Scientist: The target is a putative acetyltransferase from Tetrasphaera: MVIRRATSRDLAPLLALRALMFTAMGASTEAVSANAWQANARRWLQVNLGNERVNITIAEVNGSAVACAIGEVVERPPSPGNPDGLVGMLGNVATFPEYRMTGLGQACVDAVMAWFREETAVTSVELFATAEGRRRYAAHGFADHPVAHLRVAIPRGDA

The starting minibinder is: MLSLILLMTNTFRELYLAFVKNEDGYIMPVGIAKDKENLFENIEEYFKDNPSASEVIIVKPDGKEVKLKFKKSDKKSIEKIKKAVS

Computed backbone of the complex, before any changes:
């Protein structure tokens, strides 16, 4: 078992793991099967393998990536609590079912969190968690934010 | 040890799965699809950017595989794929 940064040879399993993440979060068959997001995700992963502000980490078992996590450094307007305006976003956490209960997903999260702490200037890290995943993140000090996150959809007419 | 194709087949049951093998032997998932039309759209989109593809592997919802080799990722190859999956 090896925890490492992804390279271009990991693109295939990364696409599968991202689709799996959405299924695990409750996405419908209709949503997961949509062509546009799959093609765009492939391009995004290709571009961001070399992005210094993006950490794509995988767990490799016998030459195959079977779990992953993605960290991103995002720029926000500076504030008194965040004078550099850098925020970490943790996501794309998934493990193939055959490799669950082995700690591989957690190991990927741990590696990305170490990267945030040791190699970036972020002062906070944010994520969206399923109820099942909350225990995994509590070990890193994640807690509910006292300020609500609100969302509205912006419909688009593209087919 | 499980291959990516088997891992995805076990994960996305009752769906069409498409994989393309490029000239260097690398197998890329190009579609998770609810139906044939959706599947062909995914394959066509991938072919636009990847002219070196030499083989497609399709897993049907019942788990059966269809493999097709071709020289070029072009319209002729798409028509052969459509015929083979029907």
């Amino acid at each position: 078992m090896v925890i490492r940064r992804a390279t271009s040879r990991d693109l295939a399993p990364l696409l599968a793991l991202r689709a799996l993440m959405f299924t695990a979060m409750g996405a419908s068959t209709e949503a997961v099967s949509a062509n546009a997001w799959q093609a765009n995700a492939r391009r995004w992963l290709q571009v961001n393998l070399g992005n210094e502000r993006v950490n794509i980490t995988i767990a490799e078992v016998n030459g195959s990536a079977v779990a992953c996590a993605i960290g991103e450094v995002v720029e926000r307007p500076p504030s008194p609590g965040n004078p550099d305006g850098l925020v970490g976003m943790l996501g794309n956490v998934a493990t193939f079912p055959e490799y669950r209960m082995t700690g591989l997903g957690q190991a990927c999260v741990d590696a990305v969190m170490a990267w945030f702490r040791e190699e970036t200037a972020v002062t906070s890290v944010e994520l969206f968690a399923t109820a099942e995943g909350r225990r995994r993140y509590a070990a890193h000090g994640f807690a509910d934010h006292p300020v609500a996150h609100l969302r509205v959809a912006i419909p688009r007419g593209d087919a | 040890m499980l291959s990516l194709i088997l891992l995805m087949t076990n994960t996305f049951r009752e769906l069409y799965l498409a994989f393309v093998k490029n000239e260097d032997g690398y197998i890329m998932p190009v579609g998770i699809a609810k139906d044939k039309e959706n599947l062909f759209e995914n394959i066509e989109e991938y072919f636009k950017d990847n002219p070196s593809a030499s083989e497609v592997i399709i897993v049907k919802p019942d788990g059966k595989e269809v493999k097709l080799k071709f020289k070029k990722s072009d319209k002729k190859s798409i028509e052969k794929i459509k015929k083979a999956v029907s």

All structures and binding changes here are computed predictions, not observations.

Scientist: The first mutant carries L7W, V30E and Y46E. In the starting binder, our reference, L7 lies against target F96, E98 and Y99, while V30 grazes target R42 and Y46 rests on it. What happens?

Colleague: Computed binding goes down sharply, and the binder cannot be placed reliably. Tryptophan may be too bulky for the leucine's site, but the new charges could also be responsible.

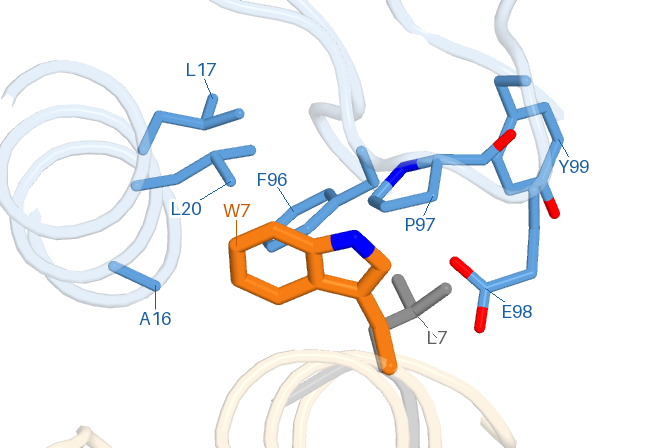
L7W laid onto the reference pose near target F96, E98 and Y99, with the old side chain gray, the new orange and target residues blue. In every panel, a dashed line is a polar contact in that particular model; only those that persist from model to model count as bonds in the text.

Scientist: What about S3L, M28S and P29A? Binder S3 has no lasting contact; on the second strand, M28 touches target L11 and A12, and P29 touches A12 and L15.

Colleague: This is a far better predicted binder and becomes the reference. L3 reaches target S64, while S28 and A29 only skim the surface. Binder M8 gains target F96, and binder L15 gains target T29. Perhaps smaller strand residues let the binder settle while leucine adds nonpolar contact.

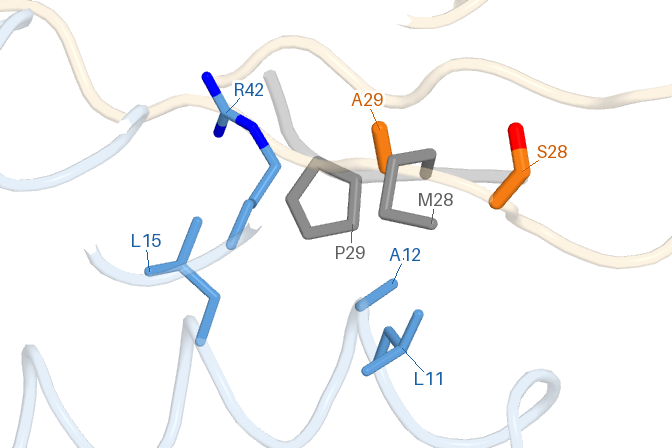
P29A and M28S beside target L11, A12, L15 and R42.

Scientist: Next are L4F, A29M and A33S. Binder L4, in the first helix, contacts target A12, P13 and F96; A29 brushes target A12 and R42, and A33 brushes target S33.

Colleague: They are predicted to destabilize the complex greatly. F4 misses target F96. M29 reaches target A12, L15 and A16, but binder V30 loses A12 and L15, so methionine may just displace its neighbor.

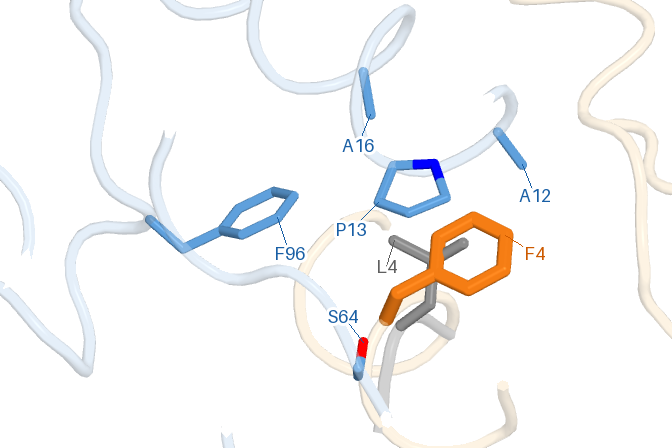
L4F near target A12, P13 and F96.

Scientist: And L7N, V30F and K34L? Binder L7 covers target F96, E98 and Y99. V30 touches target A12 and L15, its backbone hydrogen-bonding to R42, and K34 forms a salt bridge with target E30.

Colleague: The combination is computed to be very unfavorable. N7 keeps only target F96, F30 loses the backbone bond, and L34 cannot pair with a charge. Asparagine is probably too polar for the aromatic patch, and phenylalanine may crowd the strand.

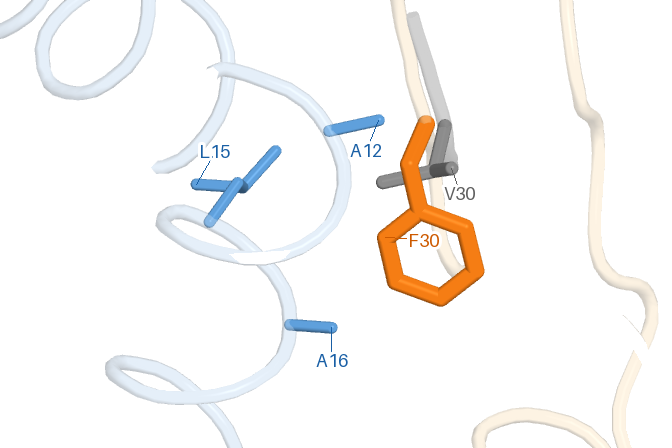
V30F beside target A12, L15 and A16.

Scientist: How do L4R, K34N and N42L fare? Binder L4 sits on target A12, P13 and F96, K34 pairs with target E30, and N42 hydrogen-bonds to target Q38.

Colleague: Computed binding goes down, and the binder shifts. N34 and L42 find contacts, but R4 has no stable partner and binder L7 leaves target F96 and E98. A charge in this nonpolar site plausibly dislodges the first helix.

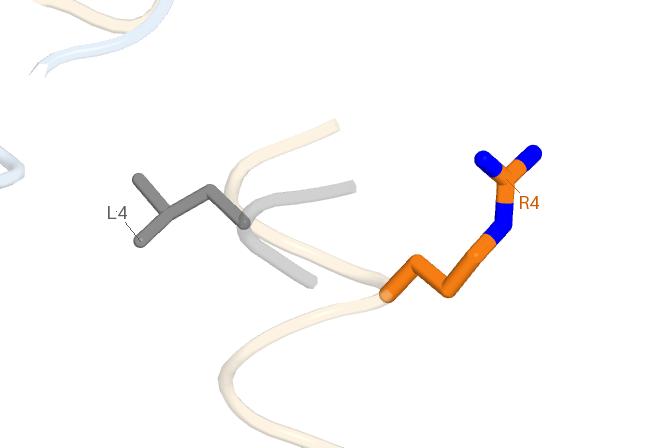
L4R, with the old binder laid onto the new pose.

Scientist: Consider F12W, I32A and Y46V. Binder F12 nestles against target A19 and L20, the I32 backbone bonds to target Q38, and Y46 meets target R42.

Colleague: They are predicted to impair binding severely, leaving no trustworthy arrangement. Tryptophan might overfill its site, or the smaller residues might weaken the binder's fold; these cannot be separated.

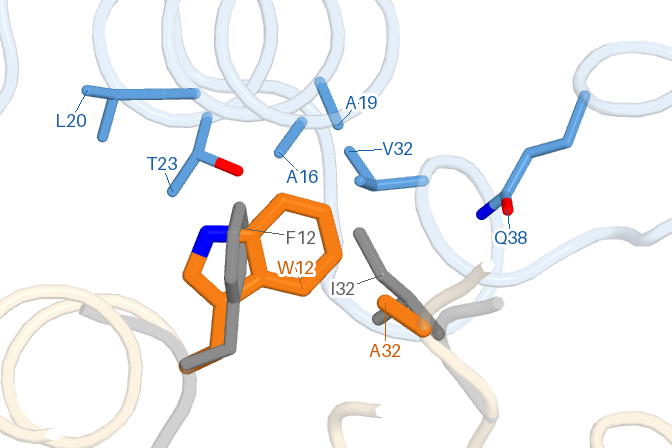
F12W and I32A with target A19, L20, V32 and Q38.

Scientist: What of Y26D, K34L and E41L? Binder Y26 leans on target R9 and hydrogen-bonds to it, K34 pairs with target E30, and E41 grazes target N35.

Colleague: That makes a much poorer predicted binder. Both leucines make contact, but D26 scarcely reaches target R9, and binder V30 loses target A12 and L15. An opposite charge seems a poor substitute for a ring alongside that arginine.

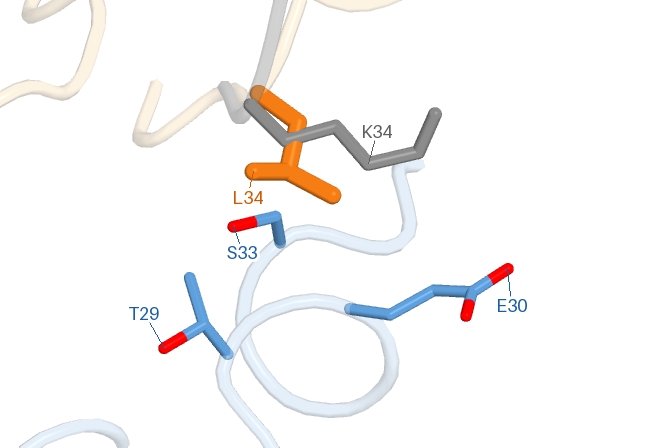
K34L near target T29, E30 and S33.

Scientist: Take L4W, L7M and K34H. Binder L4 and L7 share target F96, with A12 and P13 under the former and E98 and Y99 by the latter. K34 pairs with target E30.

Colleague: Computed binding falls steeply. W4 adds target S64 and M7 adds V66, yet binder W4 and M8 both miss target F96, and H34 lacks the salt bridge. Greater reach may come at the expense of fit.

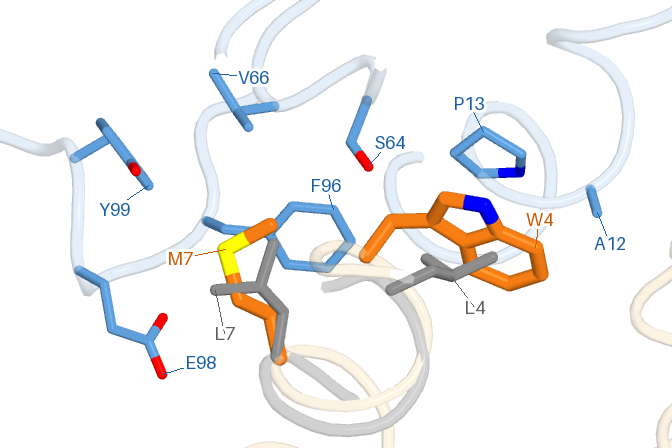
L4W and L7M around target P13, S64, V66 and F96.

Scientist: Now L3F, Y26G and N38D. Binder L3 touches target S64, Y26 engages target R9, and N38 hydrogen-bonds to the backbone of target S33.

Colleague: This set is computed to be strongly unfavorable. F3 moves to target N62, V66 and Y99, G26 has no lasting contact, and D38 loses the bond. Removing the tyrosine ring may matter, especially as glycine can loosen a loop.

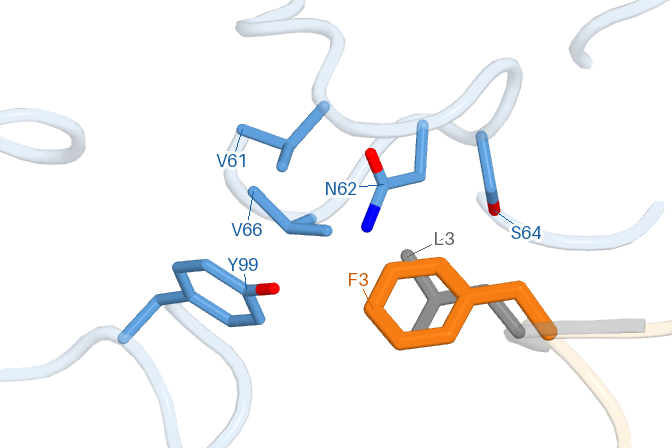
L3F among target N62, S64, V66 and Y99.

Scientist: What do G25T, G31F and D49E do? Binder G25 has no steady partner, G31 skims target Q38, and D49 forms a salt bridge with target R43.

Colleague: They are predicted to stabilize the complex, giving a new reference. F31 lies against target R42, E49 keeps the salt bridge, and T25 stays clear. Binder Y26 loses its hydrogen bond to target R9. The new ring is a plausible contributor, since aromatics associate well with arginine, though it isn't tried alone.

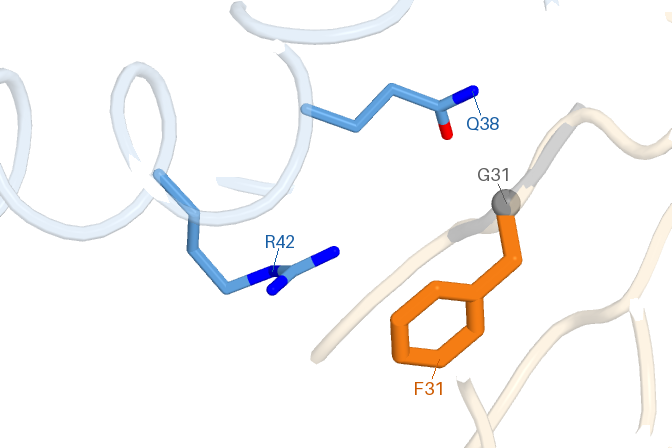
G31F beside target Q38 and R42.

Scientist: And L7E, M8N and T11S, all in the first helix? Binder L7 covers target F96, E98 and Y99, M8 touches A16 and F96, and T11 brushes L20, F96 and P97.

Colleague: The mutant is a far poorer predicted binder, with no dependable placement. Making this face polar probably sacrifices hydrophobic burial, and the glutamate could repel target E98.

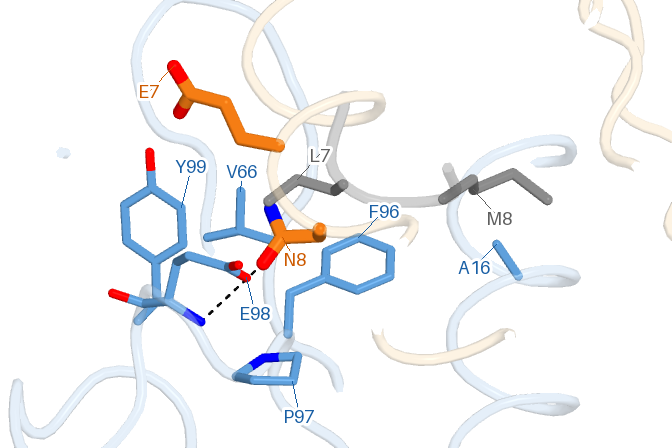
L7E and M8N near target A16, F96, E98 and Y99.

Scientist: How about L7V, Y26G and N42S? Binder L7 spans target F96, E98 and Y99, Y26 rests on target R9, and N42 now hydrogen-bonds to target N35.

Colleague: Computed binding goes down. S42 keeps its bond, but V7 falls short of target Y99 and G26 lets go of R9. Either loss of surface could explain it.

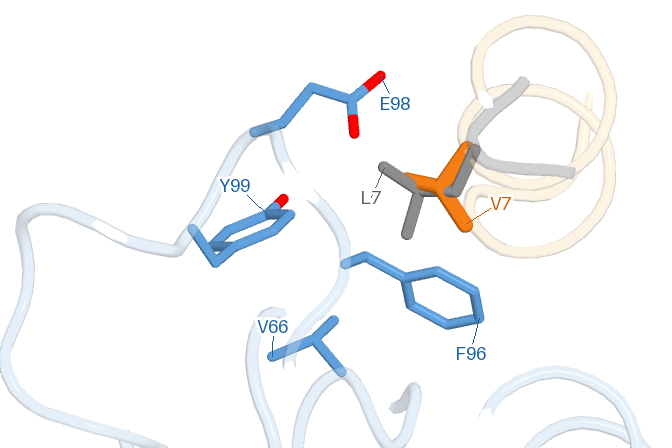
L7V beside target F96, E98 and Y99.

Scientist: Then L7I, S28D and Y46A? Binder L7 has those same partners, while S28 lightly touches target A12 and Y46 lightly touches target R42.

Colleague: They are predicted to impair binding greatly. I7 loses target E98, binder M8 loses target F96, and A46 comes away. Isoleucine's branching near the backbone may disturb the helix's fit, though D28 also puts a charge beside nonpolar target A12.

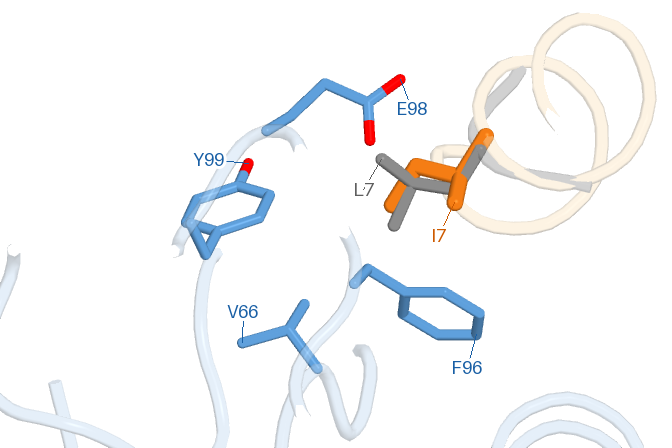
L7I near target F96, E98 and Y99.

Scientist: What about V30A, N38D and N42A? Binder V30 touches target A12 and L15 and bonds to R42 through its backbone. N38 grazes target S33 and N35, and N42 hydrogen-bonds to N35.

Colleague: Computed binding goes up, and this becomes the reference. A30 retains target A12 and the backbone bond, D38 makes a backbone hydrogen bond with target N35, and A42 just brushes it. Binder Y46 settles on target R42, while binder K34 loses its salt bridge. Smaller side chains may allow closer seating. N38D also appeared in a much poorer predicted binder, so its own effect is unclear.

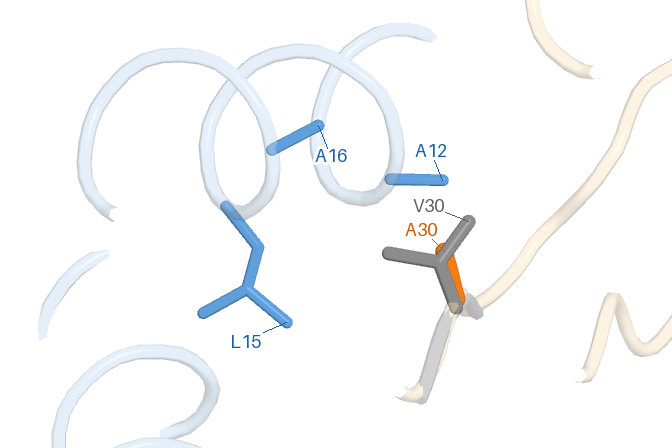
V30A beside target A12, L15 and A16.

Scientist: Next, L4E, D38S and E41L. Binder L4 contacts target A12, P13 and F96; D38 bonds with target N35, which E41 grazes.

Colleague: These are predicted to destabilize the complex substantially. None of the new residues holds a contact, the binder moves, and its L7 leaves target F96 and E98. This echoes L4R, suggesting that position 4 tolerates neither charge.

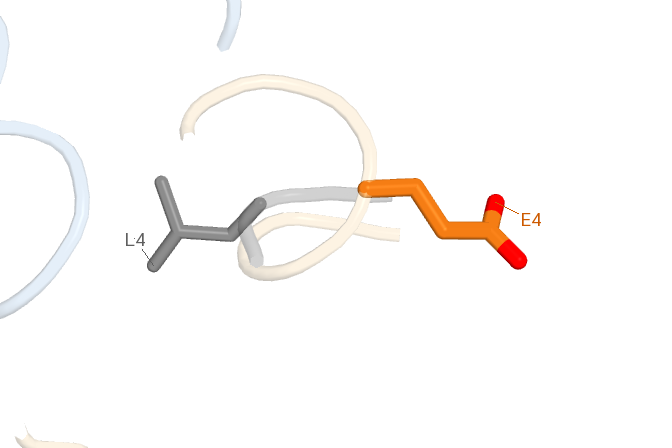
L4E, with the old binder laid onto the new pose.

Scientist: And L3E, F12I and D38N? Binder L3 touches target S64, F12 meets target A19 and L20, and D38 bonds with target N35.

Colleague: The result is a poorer predicted binder. E3 adds a hydrogen bond to target Y99, N38 keeps its bond, and binder K34 regains its salt bridge, but I12 loses contact. The polar gains may not repay the missing ring.

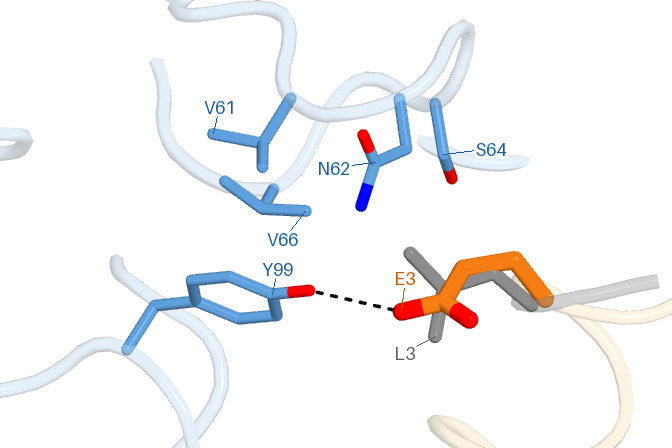
L3E near target S64 and Y99.

Scientist: What follows from T11M, F31Q and I32N? Binder T11 skims target L20, F96 and P97, F31 lies on target R42, and I32 touches target S33 while its backbone bonds to Q38.

Colleague: Predicted binding drops heavily, and the binder's position becomes uncertain. Polar replacements may undermine the strand's hydrophobic packing, or methionine may crowd the helix.

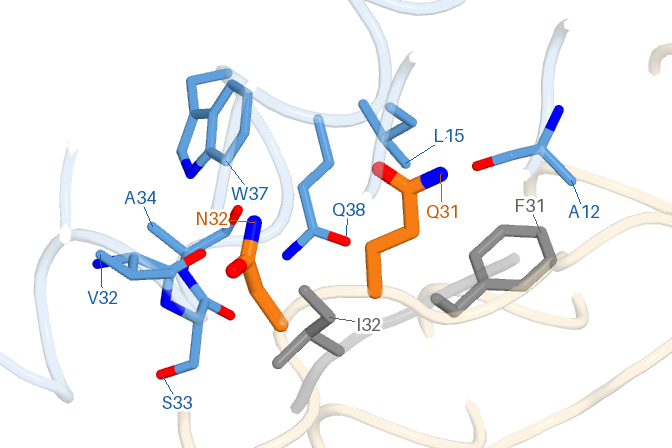
I32N and F31Q laid onto the reference pose near target V32, S33, W37 and Q38.

Scientist: How do Y26F, S28A and E41K compare? Binder Y26 rests on target R9, S28 brushes target L11 and A12, and E41 brushes target N35.

Colleague: Computed binding is essentially unchanged, so the reference stays. The contacts persist too, suggesting that position 26 uses its ring more than its hydroxyl.

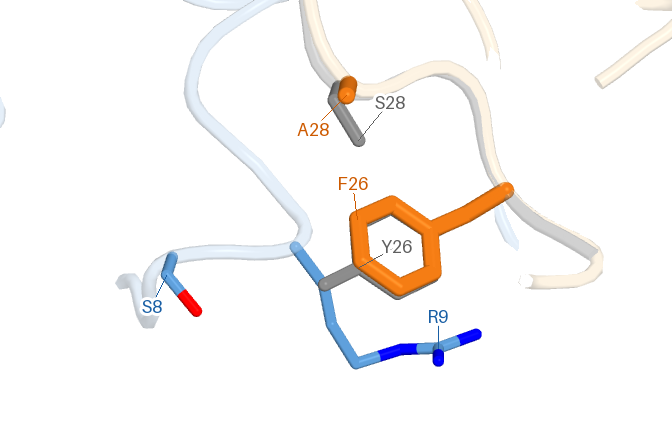
Y26F and S28A, with target S8 and R9.

Scientist: Which design is best overall?

Colleague: The one carrying S3L, G25T, M28S, P29A, V30A, G31F, N38D, N42A and D49E. It is a far better predicted binder than the start, with a confidently modelled interface: MLLLILLMTNTFRELYLAFVKNEDTYISAAFIAKDKEDLFEAIEEYFKENPSASEVIIVKPDGKEVKLKFKKSDKKSIEKIKKAVS

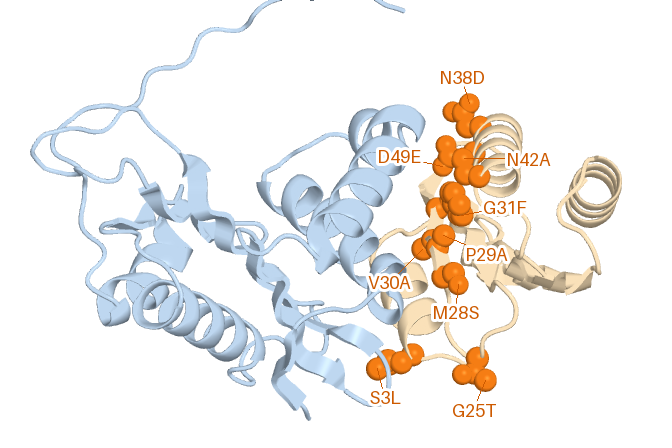
The whole final complex, target pale blue and binder pale orange, with side chains that differ from the start as orange spheres.

Scientist: So what does this target want from a binder?

Colleague: Because replacements come in groups, each preference is an inference. The predictions favor a hydrophobic first helix, with binder L4, L7 and M8 around target F96, L3 against target S64, and F12 just beyond on target A19 and L20. Every mutant altering position 4 or 7 is a poorer predicted binder.

They also favor small residues at binder positions 28 to 30 near target A12, an aromatic ring at 26 for target R9, and rings at 31 and 46 for target R42. Backbone hydrogen bonds link binder A30, I32 and D38 to target R42, Q38 and N35, respectively. Binder N10 hydrogen-bonds to target E98, and an acid at 49 pairs with target R43, whereas the salt bridge from binder K34 appears dispensable.

The predictions argue against charge or extra bulk at binder positions 4 and 7, large side chains at 29 and 30, and removing the rings that meet the target's arginines.